Binder edits against an NlpC/P60 domain protein

The target was an NlpC/P60 domain-containing protein from Bacteroidota.

Target sequence: MEMNQEKKAATTNKQVDKIVAAENRTIPTHSSIDIERALPIHFIYAAKLGVDVESITNFKLFQTIDEWWGTPYRMGGSTKKGIDCSAFVNTLMLAVYAINLPRTSREQYEAAAKIDDADLDEGDLVFFNTRGGISHVGVYLVNNKFVHASTSGGVMISDLNEAYWKARYKGAGRIK

Starting minibinder: MRLSEEDRRNLERYKERMKRELPELGNIESVDLIFSPSGDRVLIKLEVRKGGRERVYYFSIRLETLLRLARQ

Structure prediction before any mutation:
Amino acid sequence: MEMNQEKKAATTNKQVDKIVAAENRTIPTHSSIDIERALPIHFIYAAKLGVDVESITNFKLFQTIDEWWGTPYRMGGSTKKGIDCSAFVNTLMLAVYAINLPRTSREQYEAAAKIDDADLDEGDLVFFNTRGGISHVGVYLVNNKFVHASTSGGVMISDLNEAYWKARYKGAGRIK
Amino acid sequence: MRLSEEDRRNLERYKERMKRELPELGNIESVDLIFSPSGDRVLIKLEVRKGGRERVYYFSIRLETLLRLARQ
Repeated sequence: MEMNQEKKAATTNKQVDKIVAAENRTIPTHSSIDIERALPIHFIYAAKLGVDVESITNFKLFQTIDEWWGTPYRMGGSTKKGIDCSAFVNTLMLAVYAINLPRTSREQYEAAAKIDDADLDEGDLVFFNTRGGISHVGVYLVNNKFVHASTSGGVMISDLNEAYWKARYKGAGRIK
Repeated sequence: MRLSEEDRRNLERYKERMKRELPELGNIESVDLIFSPSGDRVLIKLEVRKGGRERVYYFSIRLETLLRLARQ
């Protein structure tokens, strides 16, 4: 039995090799995050995502998720006291990628370039029908996992292959 | 794969450290280290209890990285 028999698509034939080879890693000014904090976050999110610890490289993304973790859902909300799905996505995308999004999930859906599920990457938006039409949104991470403000659990990570989300899935989009 | 006695002791202490440092996953009841046949990676299995339910997490790390962390 081989649990880690191959380096999973850490390197792909697509644009990733070109990006990794480019000077995206020129000066390591970001790696000096708090060692105590960084260490738990690496393991926590590797566990939650079911991936290699070394894959947890976008520290700002995971720090922001951790900061908001468990924030309760509130329709129309945008604060730590309560936040809705599209407000959380906007908060996360702005903090991590410097991207401003429209306020509602429907507007976010219309603003995003539609992509095939096979091309999902970190930071892509995933959309669902939970209340009619495009009514829920999350941010894709890796390994079929996405982060979102869920009505039942607040800010959390969920799996696209779970029956509930799979049945409601409406597609993916990318903001450029 | 052959570990020095010091490395074995460091890893045992680190397993206990992980239980203390990862409370967000729940109460970690056990940490198992499963070494790859090639000897270069470790699969970490966490058995956790949260909200009265058992959960198991699997994730991996390079052995070299784990040993370095365990020495700290």

Every structure and binding outcome here was computed, not measured.

The first variant changed binder Leu22 to Tyr, in a loop where the leucine rested against target Pro40, Phe43 and Ile44. In this model, the edit appeared to leave the binder far worse at binding. No reliable pose emerged, perhaps because this nonpolar patch had no room for a larger ring with a polar tip. The starting design remained the baseline.

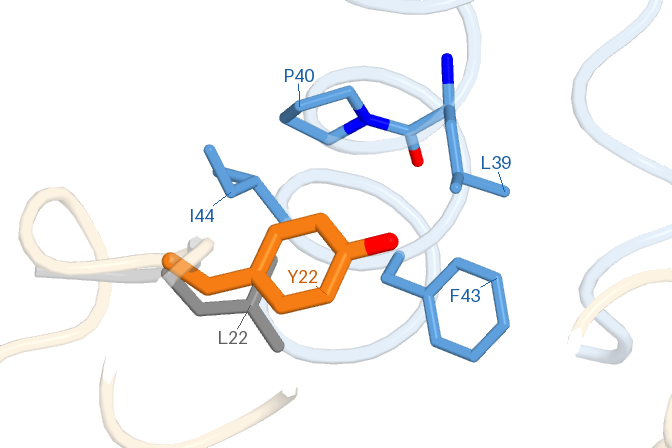
Leu22 to Tyr near target Leu39, Pro40, Phe43 and Ile44, with the old side chain gray, the new one orange and target residues blue. The close-ups each come from a single predicted structure, whose polar contacts are dashed; only those that persist from model to model count as bonds in the text.

The next variant combined Ser36 to Leu with Tyr57 to Leu. The binder's loop serine had no steady partner, while its strand tyrosine lay on target Ala47. For predicted binding, the pair was strongly detrimental and was dropped. The complex could not be placed with confidence. Leucine may have covered the alanine less well than a flat ring, though either edit could have been responsible.

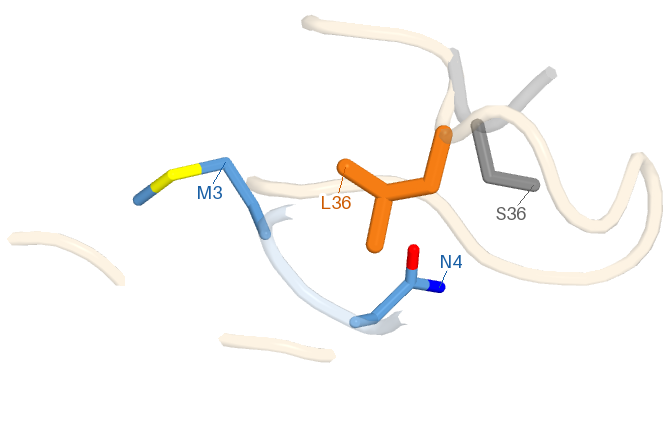
Ser36 to Leu, with target Met3 and Asn4.

Tyr57 to Phe came with Phe59 to Met. Both strand residues touched target Ala47, and Phe59 also met target Phe43, Ala46 and Val53. Predicted binding went down, and the baseline stood. The pose shifted, yet both replacements kept the same partners, so the loss may have reflected the missing hydroxyl or a flexible methionine fitting less snugly than a ring.

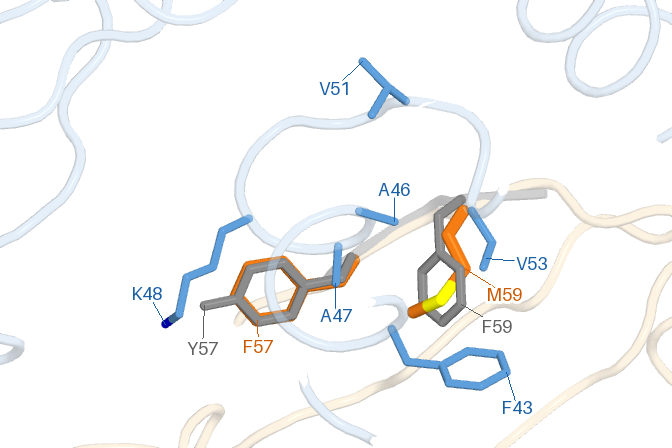
Phe59 to Met and Tyr57 to Phe, with target Phe43, Ala46, Ala47 and Val53.

Glu24 to Gln altered a binder loop residue that touched target Ile44 and sat near target Asp66. The computed verdict was improvement, and this became the baseline. In a shifted pose, glutamine kept Ile44, reached target Trp69 and hydrogen-bonded to Asp66. The amide probably replaced repulsion between two acids with a favorable polar contact, at almost the same size.

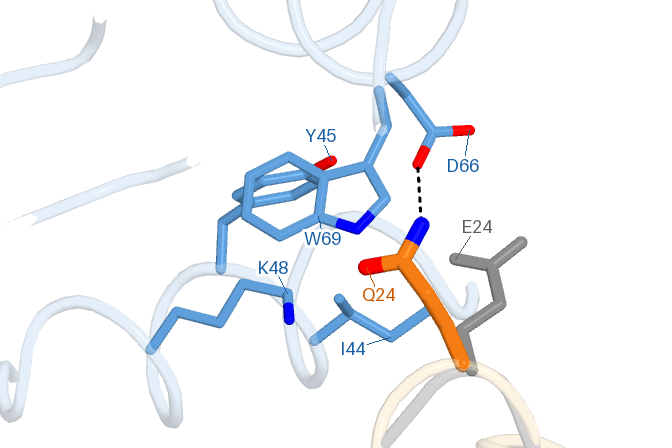
Glu24 to Gln, with target Ile44, Asp66 and Trp69.

Gln24 to Phe was paired with Val56 to Asn. The glutamine contacted target Ile44, Trp69 and Asp66, while the strand valine had no regular partner. The modelled binder appeared much worse at binding, and both edits were discarded. No dependable pose was found. Phenylalanine cannot donate the hydrogen bond to Asp66, and asparagine may also have weakened the strand.

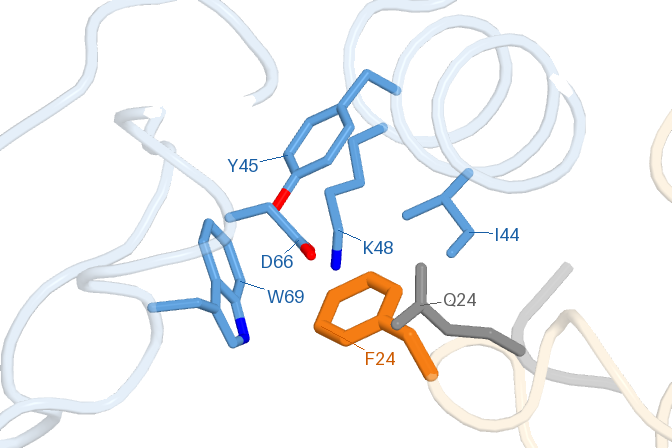
Gln24 to Phe, with target Ile44, Asp66 and Trp69.

Tyr58 to Arg and Ser60 to Thr changed the binder's third strand. Tyr58 touched target Val16, and Ser60 hydrogen-bonded to target Glu23 and Asp52 while pairing backbones with target Val53. The combination was predicted to be highly detrimental and was rejected. Its placement was uncertain. Threonine's extra methyl might have crowded the backbone pairing, but the arginine was not tested apart from it.

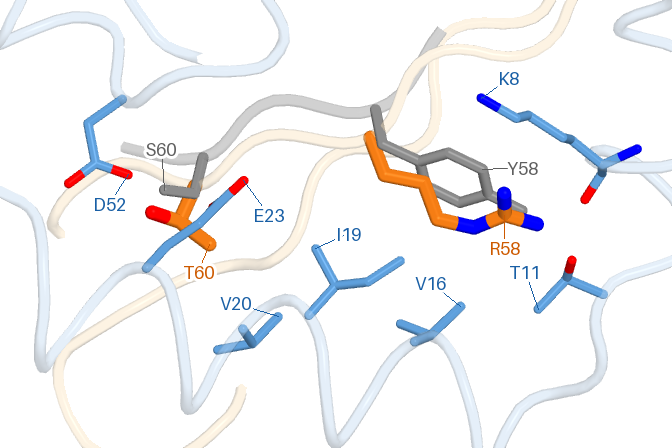
Ser60 to Thr and Tyr58 to Arg, with target Val16, Glu23 and Asp52.

Arg41 to Tyr accompanied Arg55 to Ser. On the binder's second strand, Arg41 formed salt bridges with target Asp52 and Glu54, whereas Arg55, on the third, only grazed target Glu2. Expected binding fell, leaving the baseline unchanged. Tyr41 just brushed Asp52 and Ser55 found no partner, although binder Thr65 gained a hydrogen bond to Glu54 as the pose moved. Lost charge pairing may have contributed, but its share could not be isolated.

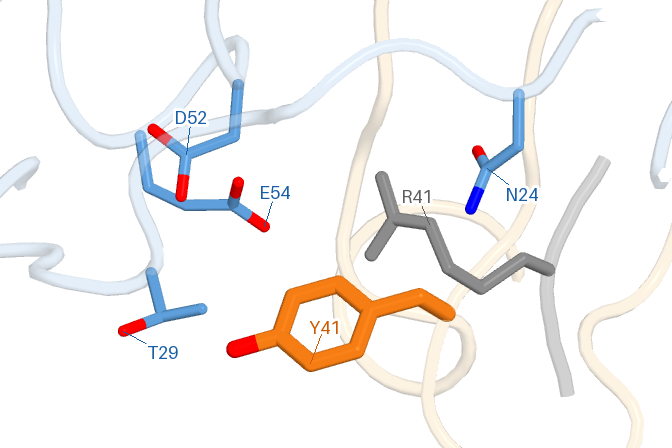
Arg41 to Tyr, with target Asp52 and Glu54.

Ile34 to Thr, at a first-strand position without steady target contact, was joined by Arg55 to Trp, where the arginine skimmed target Glu2. The predicted verdict was severe impairment, and neither was kept. The model settled on no trustworthy pose, and such sparse original contacts did not explain why.

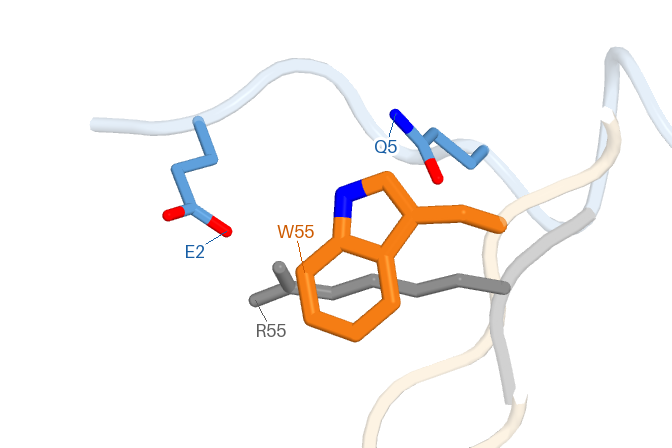
Arg55 to Trp, with target Glu2 and Gln5.

Arg68 to Lys changed a residue of the binder's second helix that leaned on target Glu36. In the model, the binder seemed about as good at binding as before, so the baseline stayed. Lysine only brushed Glu36, and binder Tyr14 lost its packing against target Phe43. The retained positive charge may have sufficed, or these contacts may have mattered little.

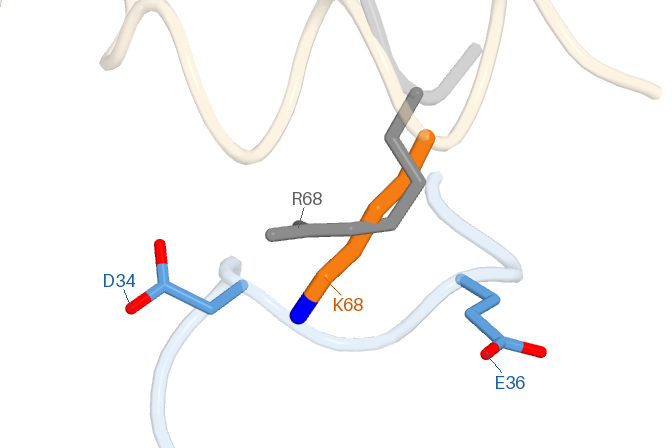
Arg68 to Lys, with target Asp34 and Glu36.

Leu43 to Ile was combined with Phe59 to Glu. The second-strand leucine lightly touched target Ile19 and Val20, while Phe59 covered target Phe43, Ala46, Ala47 and Val53. For computed binding, this was very detrimental, and it was set aside. No convincing complex formed. The likelier cause was the glutamate, since burying a charge against nonpolar side chains is costly.

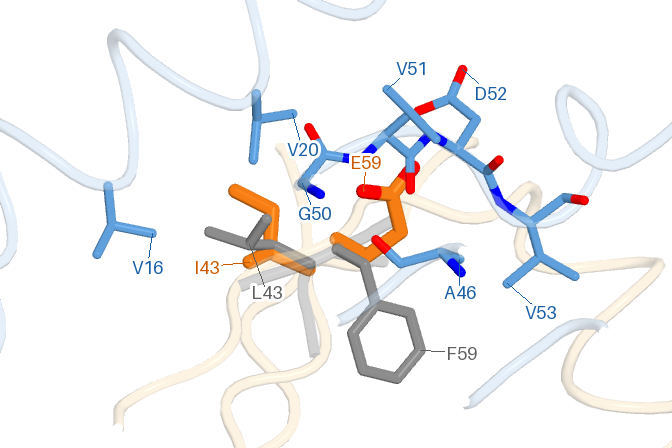
Phe59 to Glu and Leu43 to Ile, with target Val20, Ala46 and Val53.

Arg55 to Glu and Tyr57 to Arg replaced binder residues that respectively grazed target Glu2 and lay against target Ala47 and Lys48. Predicted binding dropped sharply, and the baseline held. The pose was unresolved. Arginine would have traded ring packing for a positive charge near Lys48, though the charge reversal at binder position 55 could also have mattered.

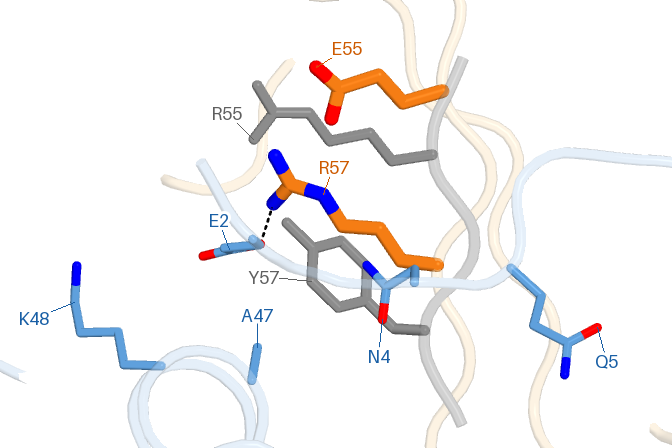
Tyr57 to Arg and Arg55 to Glu, with target Glu2, Ala47 and Lys48.

Leu25 to Tyr came with Ser60 to Gln. The loop leucine nestled against target Ala47 and Lys48, and the serine bonded to target Glu23, Asp52 and the Val53 backbone. The modelled verdict was major impairment, so both were abandoned. The binder had no reliable placement. Each edit enlarged a residue already in contact, making crowding a plausible cause.

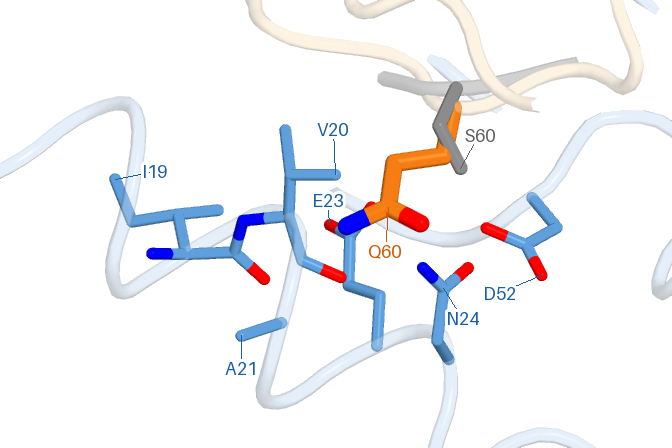
Ser60 to Gln, with target Glu23 and Asp52.

Ser36 to Asn was paired with Leu43 to Met. The binder's serine had no steady partner, and its leucine made glancing contact with target Ile19 and Val20. In this model, the pair appeared to make a better binder and entered the baseline. The pose shifted, but neither new residue held a consistent target contact, so the contacts left the gain unexplained.

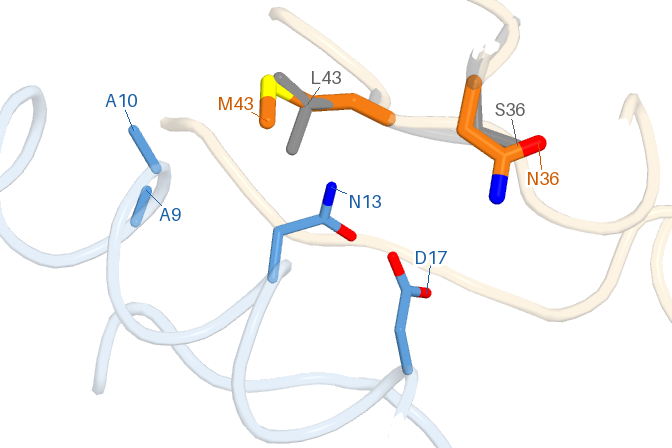
Leu43 to Met and Ser36 to Asn, with target Ala9, Ala10, Asn13 and Asp17.

Tyr58 to His changed a binder strand residue that now only skirted target Gly50. For predicted binding, the edit was roughly neutral and was not adopted. Histidine settled against target Val16 in a shifted pose, suggesting that a smaller, more polar ring served about equally well here.

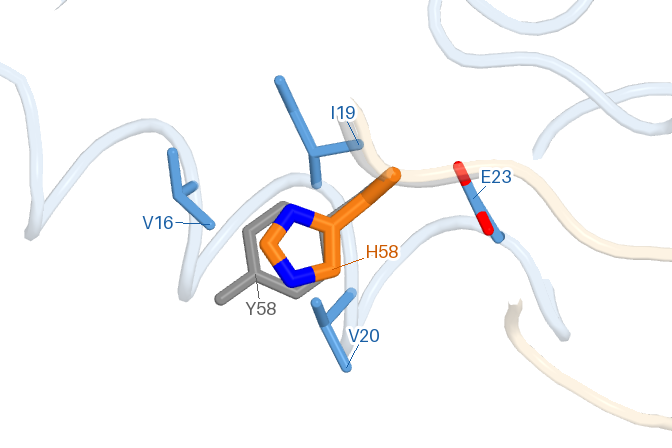
Tyr58 to His, with target Val16, Ile19, Val20 and Glu23.

Arg55 to Glu returned, this time with Tyr57 to Lys. The arginine now lacked a steady partner, and the tyrosine rested on target Ala47. Computed binding went down, and the baseline was retained. Glu55 found no partner, Lys57 still touched Ala47, and the binder's second helix gained contacts with target Ile35 and Glu36. Lysine may have been a poor substitute for the ring, although the glutamate's effect was not separated.

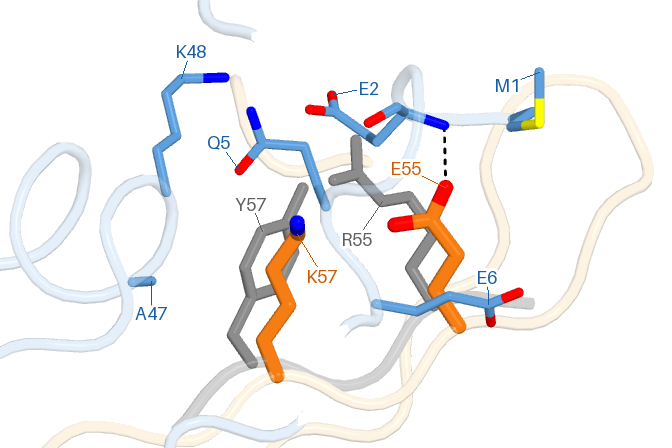
Tyr57 to Lys and Arg55 to Glu, with target Glu2, Ala47 and Lys48.

Tyr57 to Arg was then combined with Arg62 to Val. The tyrosine touched target Ala47, while Arg62 lay along target Glu54 and made a backbone hydrogen bond to it. The predicted verdict was a large impairment, and the variant was dropped. No credible pose resulted. Besides the lost ring, valine offered neither the reach nor the charge to complement Glu54.

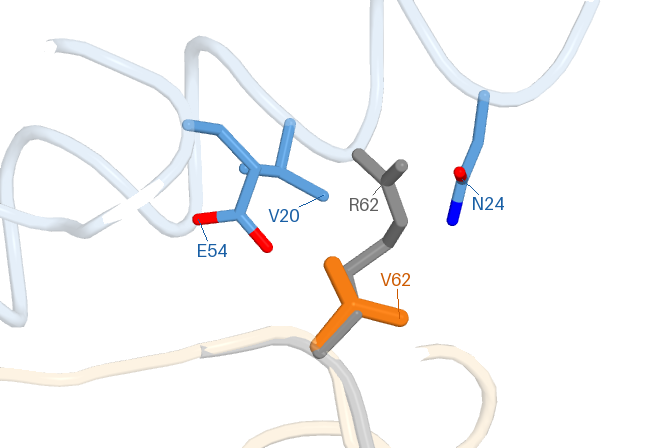
Arg62 to Val, with target Val20, Asn24 and Glu54.

Tyr14 to Met and Thr65 to Leu edited one residue in each binder helix. Tyr14 grazed target Phe43, and Thr65 had no steady contact. The modelled binder appeared better at binding and became the baseline. With the pose shifted, Met14 still only grazed Phe43, but Leu65 packed against target Ile35 and Glu54. That added nonpolar coverage was the likelier source of the gain, though neither edit was tested alone.

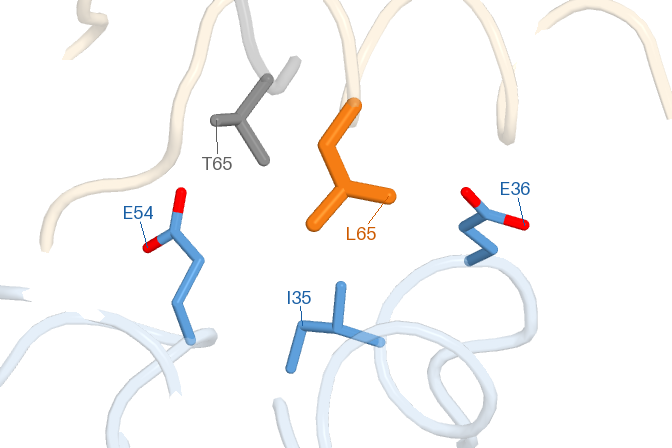
Thr65 to Leu, with target Ile35, Glu36 and Glu54.

Met14 to Phe came with Arg41 to Asn. The methionine brushed target Phe43, and the arginine formed salt bridges with target Asp52 and Glu54. For expected binding, the pair was about neutral and was not carried forward. The pose moved and Phe14 packed against target Leu39 and Phe43. Asn41 had no steady partner, binder Ser60 lost its hydrogen bond to Asp52, and binder Arg62 lost its salt bridge with Glu54. New packing may have offset these losses, or the polar contacts may have been worth less than they looked.

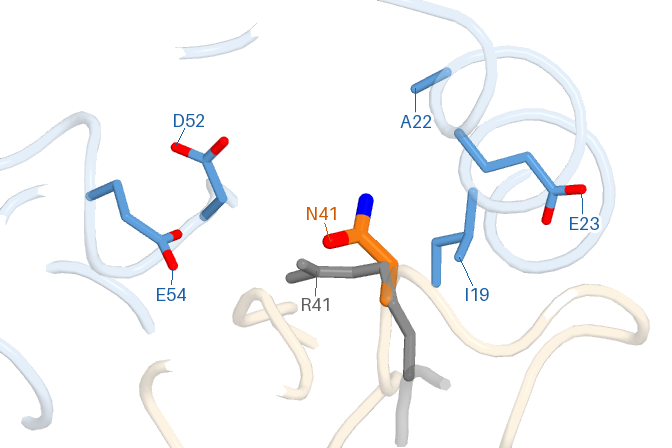
Arg41 to Asn, with target Asp52 and Glu54.

The best design overall carried Tyr14 to Met, Glu24 to Gln, Ser36 to Asn, Leu43 to Met and Thr65 to Leu. It was predicted to bind far better than the start, with a confidently modelled interface.

Final sequence: MRLSEEDRRNLERMKERMKRELPQLGNIESVDLIFNPSGDRVMIKLEVRKGGRERVYYFSIRLELLLRLARQ

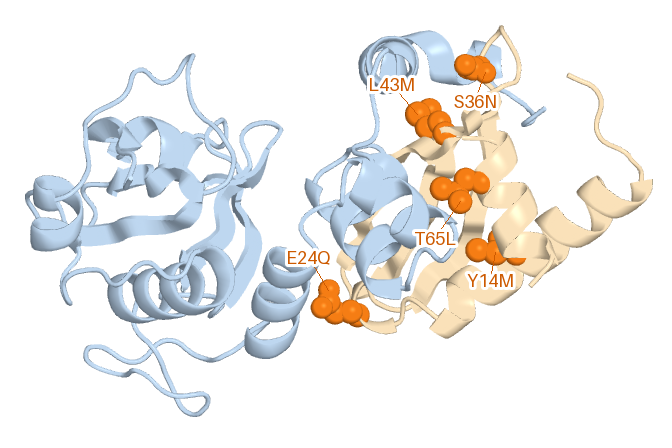
The final complex, with the target pale blue, the binder pale orange and side chains that differ from the start as orange spheres.

The predictions favored nonpolar coverage of the target surface around Phe43, Ile44, Ala47 and Val53, supplied by binder Met18, Leu22, Leu25, Ile44, Ile61 and Leu69 and by the rings of Tyr57 and Phe59. Leucine at binder position 65 extended that coverage to target Ile35. At binder position 24 they favored a neutral amide, which in the final model hydrogen-bonded to target Tyr45, Lys48 and Asp66. Along target Asp52 to Glu54, they favored backbone pairing, with a small serine at binder position 60 and arginine at 62. Binder Arg41 added salt bridges, but was dispensable in a variant that also carried Phe14.

The predictions disfavored tyrosine at binder position 22 and an acid at 24. With less certainty, because these edits came in pairs, they also disfavored replacing Tyr57 or Phe59, especially with charged residues, enlarging Leu25 or Ser60, and putting phenylalanine at position 24.